An isoleucine on a loop of the target, touched by both the first and second helices of the binder, is the landmark of this site. The target is a bacterial aminoglycoside phosphotransferase domain-containing protein, and the binder is an 81-residue minibinder.

Target sequence: MEETLVQNARAYAAQHRLQLAERLGFGIHGIILVAADNTKAGRTAVKVHRSSEPYFRERASYERLCEARVTELLGFHVPQLIRVDDRLRVIEMTIVTRPFVLDFAGAWLDAPPHFPEEIWAEWEAEKQGQFEHRWPKVQAVLGALEELDIHMVDVSPSNIAFLD

Starting binder: SQFWILVEWIIQKILRYLEENGDYELYAAVFEAWDEFVDGNEIDDYIEFLEELLRMISGVDNERMKKQIEIIIEWMKEERR

Here is the predicted structure of the unmutated complex.
């Protein structure tokens, strides 16, 4: 599986004259690599998705953020969409530093999911435990995303990150 | 679907727990099961996958996590009707 993801990253990089560098992440949705733009100064992130549904959710999330001209939410930096490739399931975006909010593969669009109250209660208890005293700020960031109809379900300190 | 997102949340929860507890052999097995599942499209497929995950982690000492998965399975079974 990882070899296939890296092959898709390489195909994308060749098409756009990028040089792939270190891995930024790997998880259930795919792989994220640093890329250097040979025609422009600077480095970007190339995320390769293993499947279509999370890819289209994340692509749509970044498209909405771009349309709304959102570069940050309540002081949290938001990666800026550069380019996508639907065939390779690649999203290229800017690299941001802490504090940030990113990783919208685990977001539901247009309406909040219709989970039973018991499931939502367990979800909230988990997030309260993960973020502790920072949870109210995270809730505010989530609220700002919800105004764009982006409803994050996969929320963790790795994708809503504070400056430490 | 919203069922798929719950499956994603559960797999992330299991993998995080196994990694934090150093159970790398089971971590690899769960990740492999996830890799093979990606093509599921029906609620019955999601239920079957979650039930398989419960069997794989049956020996893990985290009864709250197992109960959370059981609650989600039961809800999916109710929605199937």
């Amino acid at each position: 599986m990882e070899e296939t993801l890296v092959q898709n990253a390489r195909a994308y990089a060749a098409q756009h004259r990028l040089q792939l560098a270190e891995r930024l992440g790997f998880g259930i949705h795919g792989i994220i690599l640093v890329a250097a733009d040979n025609t422009k100064a600077g480095r970007t992130a190339v995320k390769v998705h293993r499947s279509s549904e999370p890819y289209f959710r994340e692509r749509a999330s970044y498209e909405r953020l771009c349309e709304a001209r959102v570069t940050e939410l309540l002081g949290f930096h938001v990666p800026q969409l550069i380019r996508v490739d639907d065939r390779l399931r690649v999203i290229e975006m800017t690299i941001v530093t802490r504090p940030f909010v990113l990783d919208f593969a685990g977001a539901w669009l247009d309406a909040p999911p219709h989970f039973p109250e018991e499931i939502w209660a367990e979800w909230e208890a988990e997030k309260q435990g993960q973020f502790e005293h920072r949870w109210p700020k995270v809730q505010a960031v989530l609220g700002a995303l919800e105004e764009l109809d982006i409803h994050m379900v996969d929320v963790s300190p790795s994708n809503i990150a504070f400056l430490d | 679907s919203q069922f798929w997102i719950l499956v994603e949340w559960i797999i992330q929860k299991i993998l995080r727990y196994l990694e934090e507890n150093g159970d790398y052999e089971l971590y690899a097995a769960v990740f492999e099961a996830w890799d093979e599942f990606v093509d599921g499209n029906e609620i019955d497929d999601y239920i079957e996958f979650l039930e398989e995950l419960l069997r794989m982690i049956s020996g893990v000492d985290n009864e709250r996590m197992k109960k959370q998965i059981e609650i989600i399975i039961e809800w999916m079974k109710e929605e199937r009707r």

All structures and binding outcomes here are computational predictions, not experimental measurements.

The landmark is target Ile28. Binder helix 1 runs past it and also meets the target's hydrophobic Trp108, Phe115, Trp123 and Val153. Helix 2 covers target Phe26 through Ile28, while helix 4 lies along target Glu118, Ile119 and Glu122. Each variant mutates the template, meaning the best binder so far, and is compared with it.

What happens when p.Gln12Asn shortens an amide in helix 1 and p.Ile71Met lengthens a side chain in helix 4?

Prediction: Predicted affinity rises, and this variant becomes the template. Asn12 keeps the glutamine's contact with target Ile28 and its hydrogen bond to Asp154, and now also rests against that aspartate. Met71 reaches beyond target Glu118 to Ile119 and Glu122. Closer fit may outweigh the packing lost by binder Trp4 and Val38, but neither mutation can be credited alone.

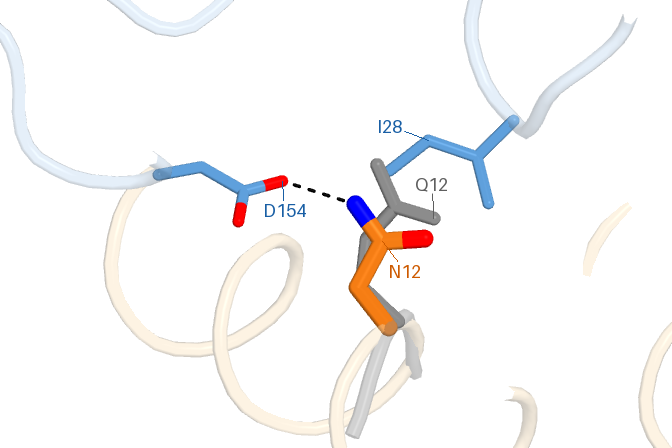
The p.Gln12Asn mutation beside target Ile28 and Asp154, with the old side chain gray, the new one orange and target residues blue. The close-ups each come from a single predicted structure, whose polar contacts are dashed; the text goes by what most predictions agree on, which may be fewer bonds.

Does a longer acid in a binder loop, p.Asp39Glu, make a difference?

Prediction: Predicted binding is unchanged, so the template stays. Asp39 has no steady partner here, whereas Glu39 touches target Ser51 and hydrogen-bonds to the backbone of Ser52. The new bond may do little more than replace one to water.

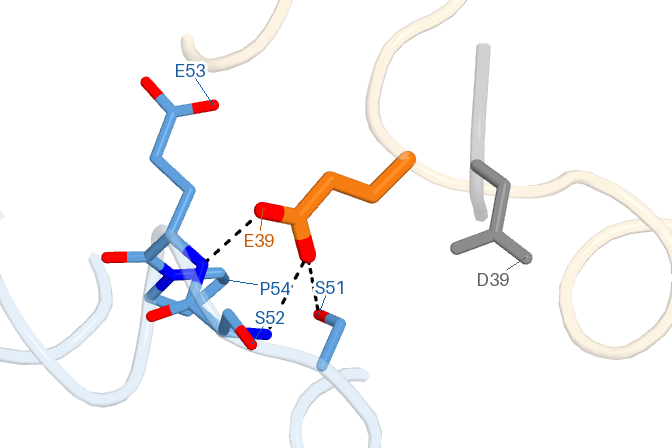
The p.Asp39Glu mutation near target Ser51, Ser52, Glu53 and Pro54.

How does the binder fare with p.Glu8Ile in helix 1 and p.Glu32His in helix 2?

Prediction: It performs about the same in silico, and neither mutation is kept. Ile8 gives up the glutamate's salt bridge to target Arg57 and hydrogen bond to His29, but still lies against Ile28 and His29 and adds Asp154. Packing may compensate for the lost polar bonds. Binder position 32 has no lasting target contact either way.

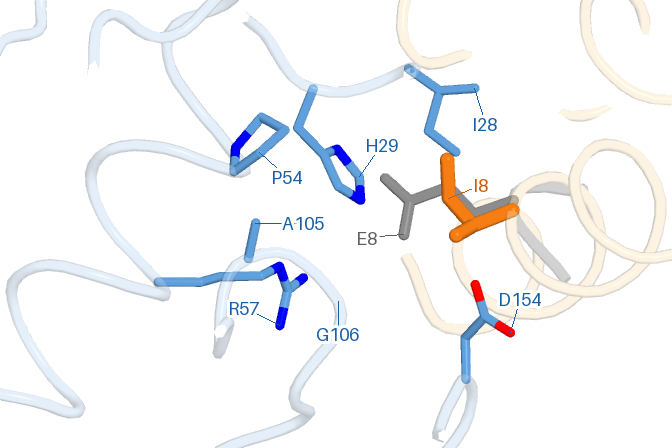
The p.Glu8Ile mutation among target residues including Ile28, His29, Arg57 and Asp154.

What follows when p.Trp34Val trades a large ring in helix 2 for a small branched side chain?

Prediction: Predicted affinity holds steady, and the template retains Trp34. Valine cannot make the tryptophan's hydrogen bond to the backbone of target Ile28, yet it still touches that residue. This suggests the bond contributes little.

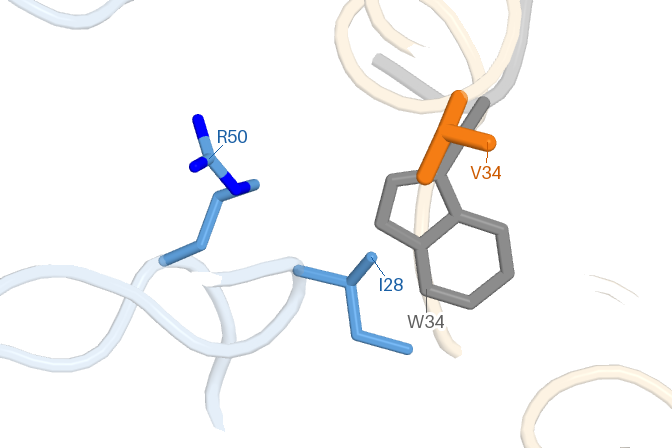
The p.Trp34Val mutation beside target Ile28 and Arg50.

What if p.Phe31Met replaces another helix 2 ring with a flexible chain?

Prediction: The variant is a comparable predicted binder and is set aside. Phe31 spans target Phe26, Gly27 and Ile28, and methionine loses only the glycine. Either nonpolar side chain appears to suit this surface.

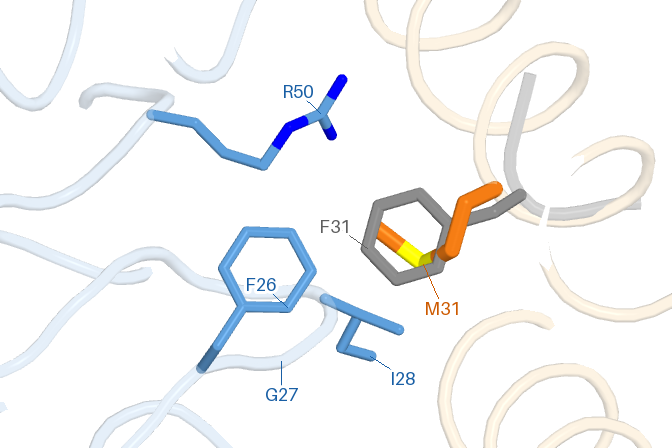
The p.Phe31Met mutation facing target Phe26, Gly27, Ile28 and Arg50.

How does a positive charge in helix 4, p.Met71Lys, affect the complex?

Prediction: Its computed stability stays much the same, and Met71 remains. Lysine exchanges the methionine's packing against target Glu118, Ile119 and Glu122 for a salt bridge to Glu122, while binder Trp9 loses touch with that glutamate. Either the exchange is even or this position matters little.

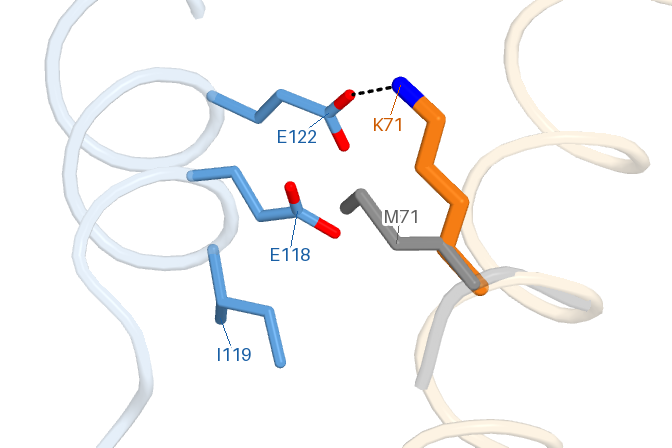
The p.Met71Lys mutation alongside target Glu118, Ile119 and Glu122.

What comes of pairing p.Asn12Lys in helix 1 with p.Phe31Met in helix 2?

Prediction: There is no clear shift in predicted binding, and the template stands. Lys12 still touches target Ile28 and Asp154, with a salt bridge to the aspartate replacing the hydrogen bond. Met31 now reaches only target Phe26, and binder Arg16 no longer sits near the like charge of target Lys127. Since p.Phe31Met alone is neutral, lysine seems about as suitable as asparagine at position 12.

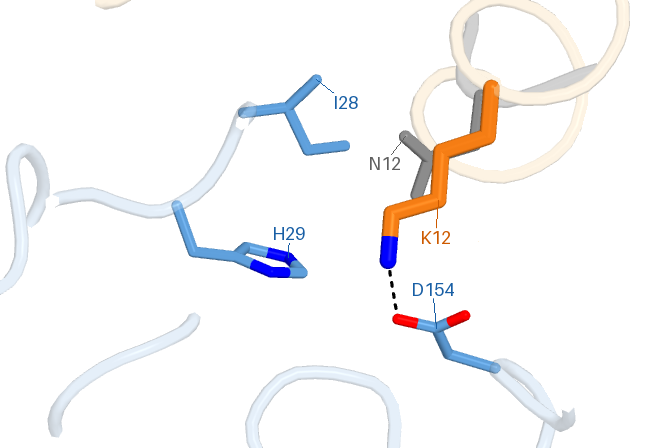
The p.Asn12Lys mutation near target Ile28, His29 and Asp154.

Do p.Gln68Met and p.Ile72Leu, a turn apart in helix 4, shift the balance?

Prediction: The variant roughly matches the template in silico and is not carried forward. Met68 stays against target Glu122 without the glutamine's hydrogen bond, and Leu72 meets target Ile119 as isoleucine does. Elsewhere, binder Ile5 and Lys13 gain packing while Leu6, Trp9 and Met71 lose some, changes that may cancel.

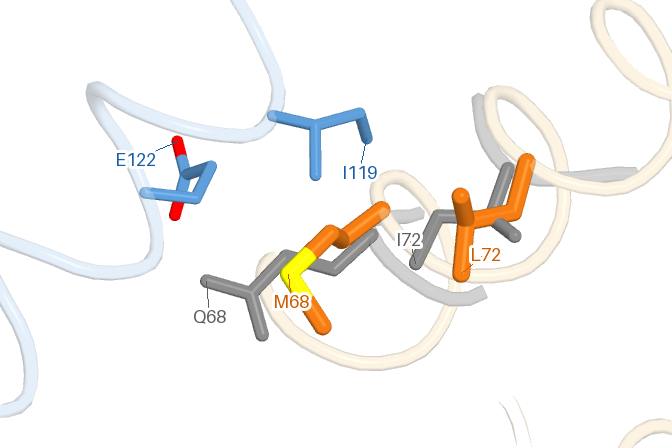
The p.Gln68Met and p.Ile72Leu mutations opposite target Ile119 and Glu122.

What does a smaller ring near the start of helix 1, p.Trp4His, do?

Prediction: It is predicted to stabilize the complex, and His4 joins the template. Trp4 only grazes target Glu53, Pro54 and Arg57, whereas histidine settles against Glu53 and Pro54. Binder Ile5 also gains target Ala107, although Met71 loses target Glu122. The compact, more polar ring probably fits this charged edge better.

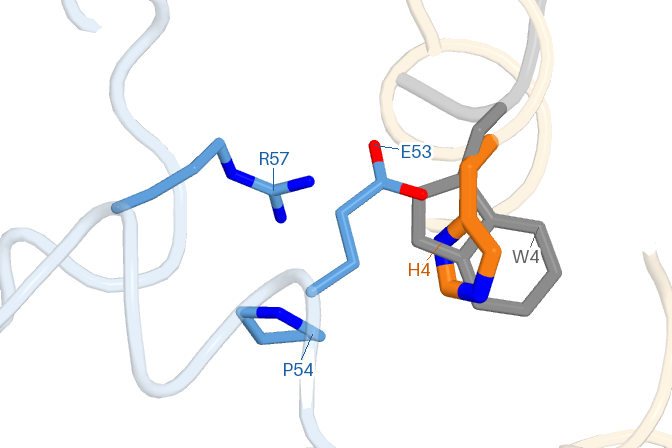
The p.Trp4His mutation beside target Glu53, Pro54 and Arg57.

How does p.Gln68Leu, a nonpolar replacement in helix 4, compare?

Prediction: Predicted binding is improved, making this the new template. Gln68 by now only brushes target Glu122, while leucine nestles against it, plausibly along the carbon stretch of its side chain. Binder Lys13 gains packing with target Glu126, and binder Leu6 loses target Ile119. Hydrophobicity may not be the whole explanation, since methionine here brought no gain, albeit with a second mutation and an earlier template.

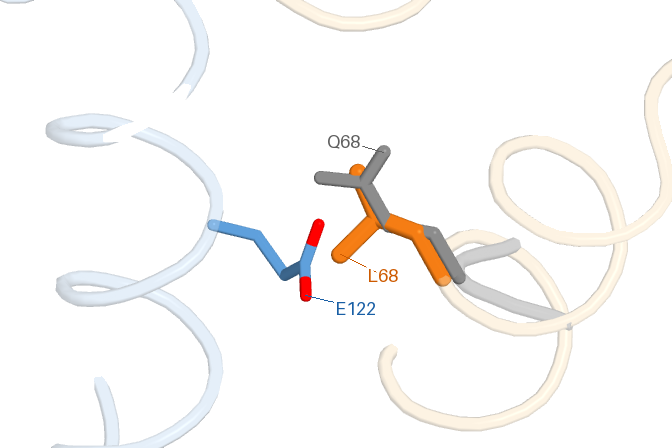
The p.Gln68Leu mutation next to target Glu122.

What is the effect of p.Ser1Tyr at the binder's N terminus together with p.Trp9Ile in helix 1?

Prediction: Predicted affinity falls sharply, and both mutations are dropped. Trp9 lies against target Glu122, Trp123 and Glu126 and hydrogen-bonds to Glu126; isoleucine instead touches Val153 and Asp154. Tyr1 loses the serine's backbone hydrogen bond to target Glu53. Binder Gln2 and His4 lose packing too, and a new salt bridge from binder Arg16 to target Asp154 does not compensate. Helix 1 seems less well seated, though either mutation could be responsible.

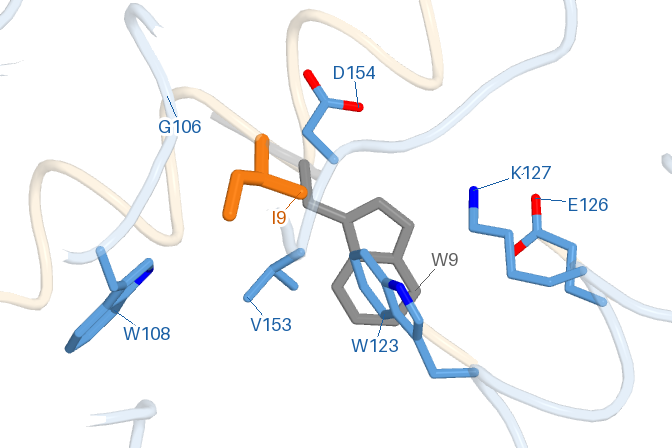
The p.Trp9Ile mutation amid target residues including Trp123, Glu126, Val153 and Asp154.

And what of phenylalanines at the N terminus and in helix 1, p.Ser1Phe and p.Leu6Phe?

Prediction: This variant underperforms in silico, leaving the template in place. Phe1 merely skims target Glu53 and Trp108, without the serine's backbone hydrogen bond. Phe6 keeps the leucine's contact with target Phe115 and adds Pro113. Binder Gln2 loses target Phe115, while binder Trp9 trades target Glu122 for Phe115 and Ile119. The lost bond, crowding around position 6, or both may explain the decline.

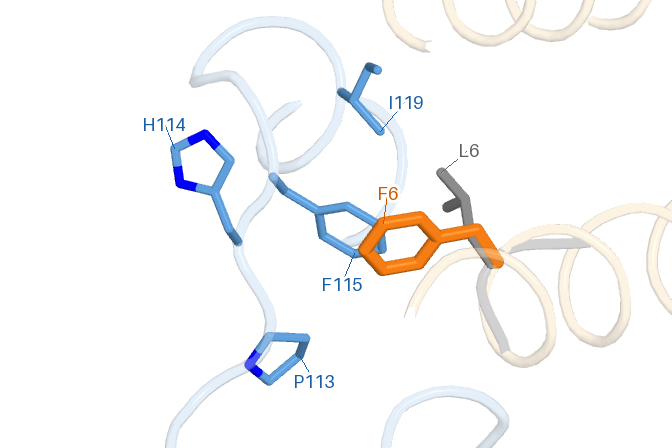
The p.Leu6Phe mutation near target Pro113, His114, Phe115 and Ile119.

What does p.Leu6Trp do in helix 1 with Ser1 left intact?

Prediction: It gives a poorer predicted binder, so Leu6 stays. Tryptophan reaches beyond target Phe115 to Trp123 and Val153, but binder Gln2, Ile5 and Lys13 lose packing against target Phe115, Gly106 and Glu126, respectively. The bulky ring apparently gains its contacts at its neighbors' expense.

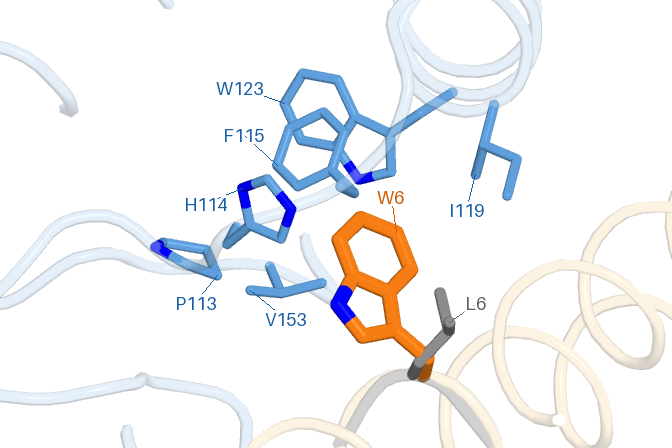
The p.Leu6Trp mutation among target residues including Phe115, Trp123 and Val153.

How does the complex respond to a branched aliphatic side chain in helix 2, p.Phe31Leu?

Prediction: Predicted binding is essentially unchanged, and Phe31 is retained. In this template the ring contacts target Phe26, Gly27, Ile28 and Arg50, whereas leucine scarcely reaches Phe26. The contacts do not explain why that loss costs so little.

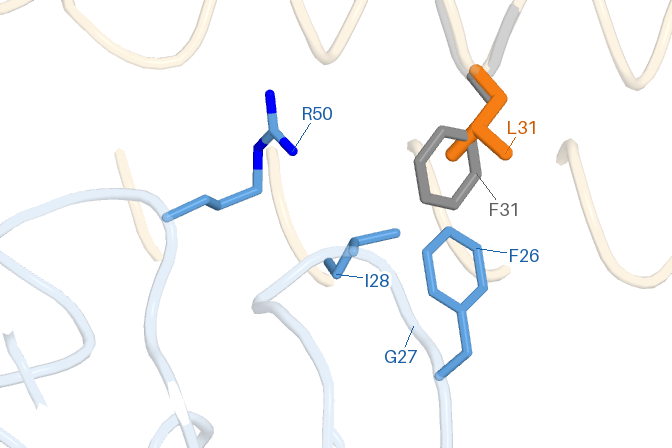
The p.Phe31Leu mutation opposite target Phe26, Gly27, Ile28 and Arg50.

What happens when p.Met71Ser puts a small polar residue in helix 4?

Prediction: Predicted affinity stays level, and the template keeps Met71. Methionine leans on target Glu118 and Ile119, while serine makes no persistent contact. Together with the lysine result, this suggests that packing at position 71 is dispensable.

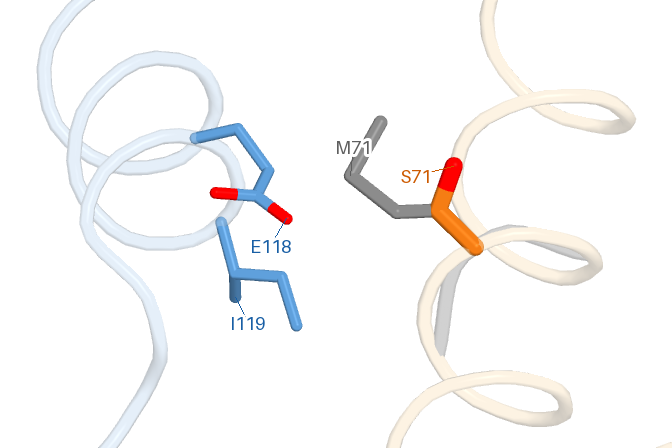
The p.Met71Ser mutation beside target Glu118 and Ile119.

The best design overall carries p.Trp4His, p.Gln12Asn, p.Gln68Leu and p.Ile71Met. It is a far better predicted binder than the starting design, and its interface is modelled with confidence.

Final binder: SQFHILVEWIINKILRYLEENGDYELYAAVFEAWDEFVDGNEIDDYIEFLEELLRMISGVDNERMKKLIEMIIEWMKEERR

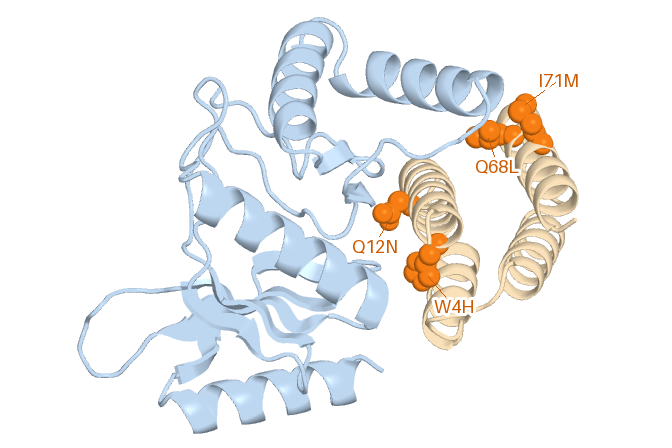
The final complex, with the target pale blue, the binder pale orange and side chains that differ from the start as orange spheres.

For this target, the predictions favor a closely seated helix 1. They prefer compact histidine to tryptophan at binder position 4, against target Glu53 and Pro54, and leucine to tryptophan at position 6, against target Phe115. Binder Ser1 and Trp9 are worth preserving, although neither is tested alone. Binder Ile5 and Trp75 supply hydrophobic contacts, and Lys13, Asp35 and Arg64 supply salt bridges, all untested. In helix 4, leucine is favored at position 68 against target Glu122.

Other binder positions appear more forgiving. Position 12 accepts asparagine or lysine as a partner for target Asp154, positions 31 and 34 accept smaller nonpolar residues, and positions 8, 39 and 71 tolerate the mutations tried. The predictions argue against extra aromatic bulk at position 6, and against combining an aromatic residue at position 1 with the loss of the large, hydrogen-bonding ring at position 9.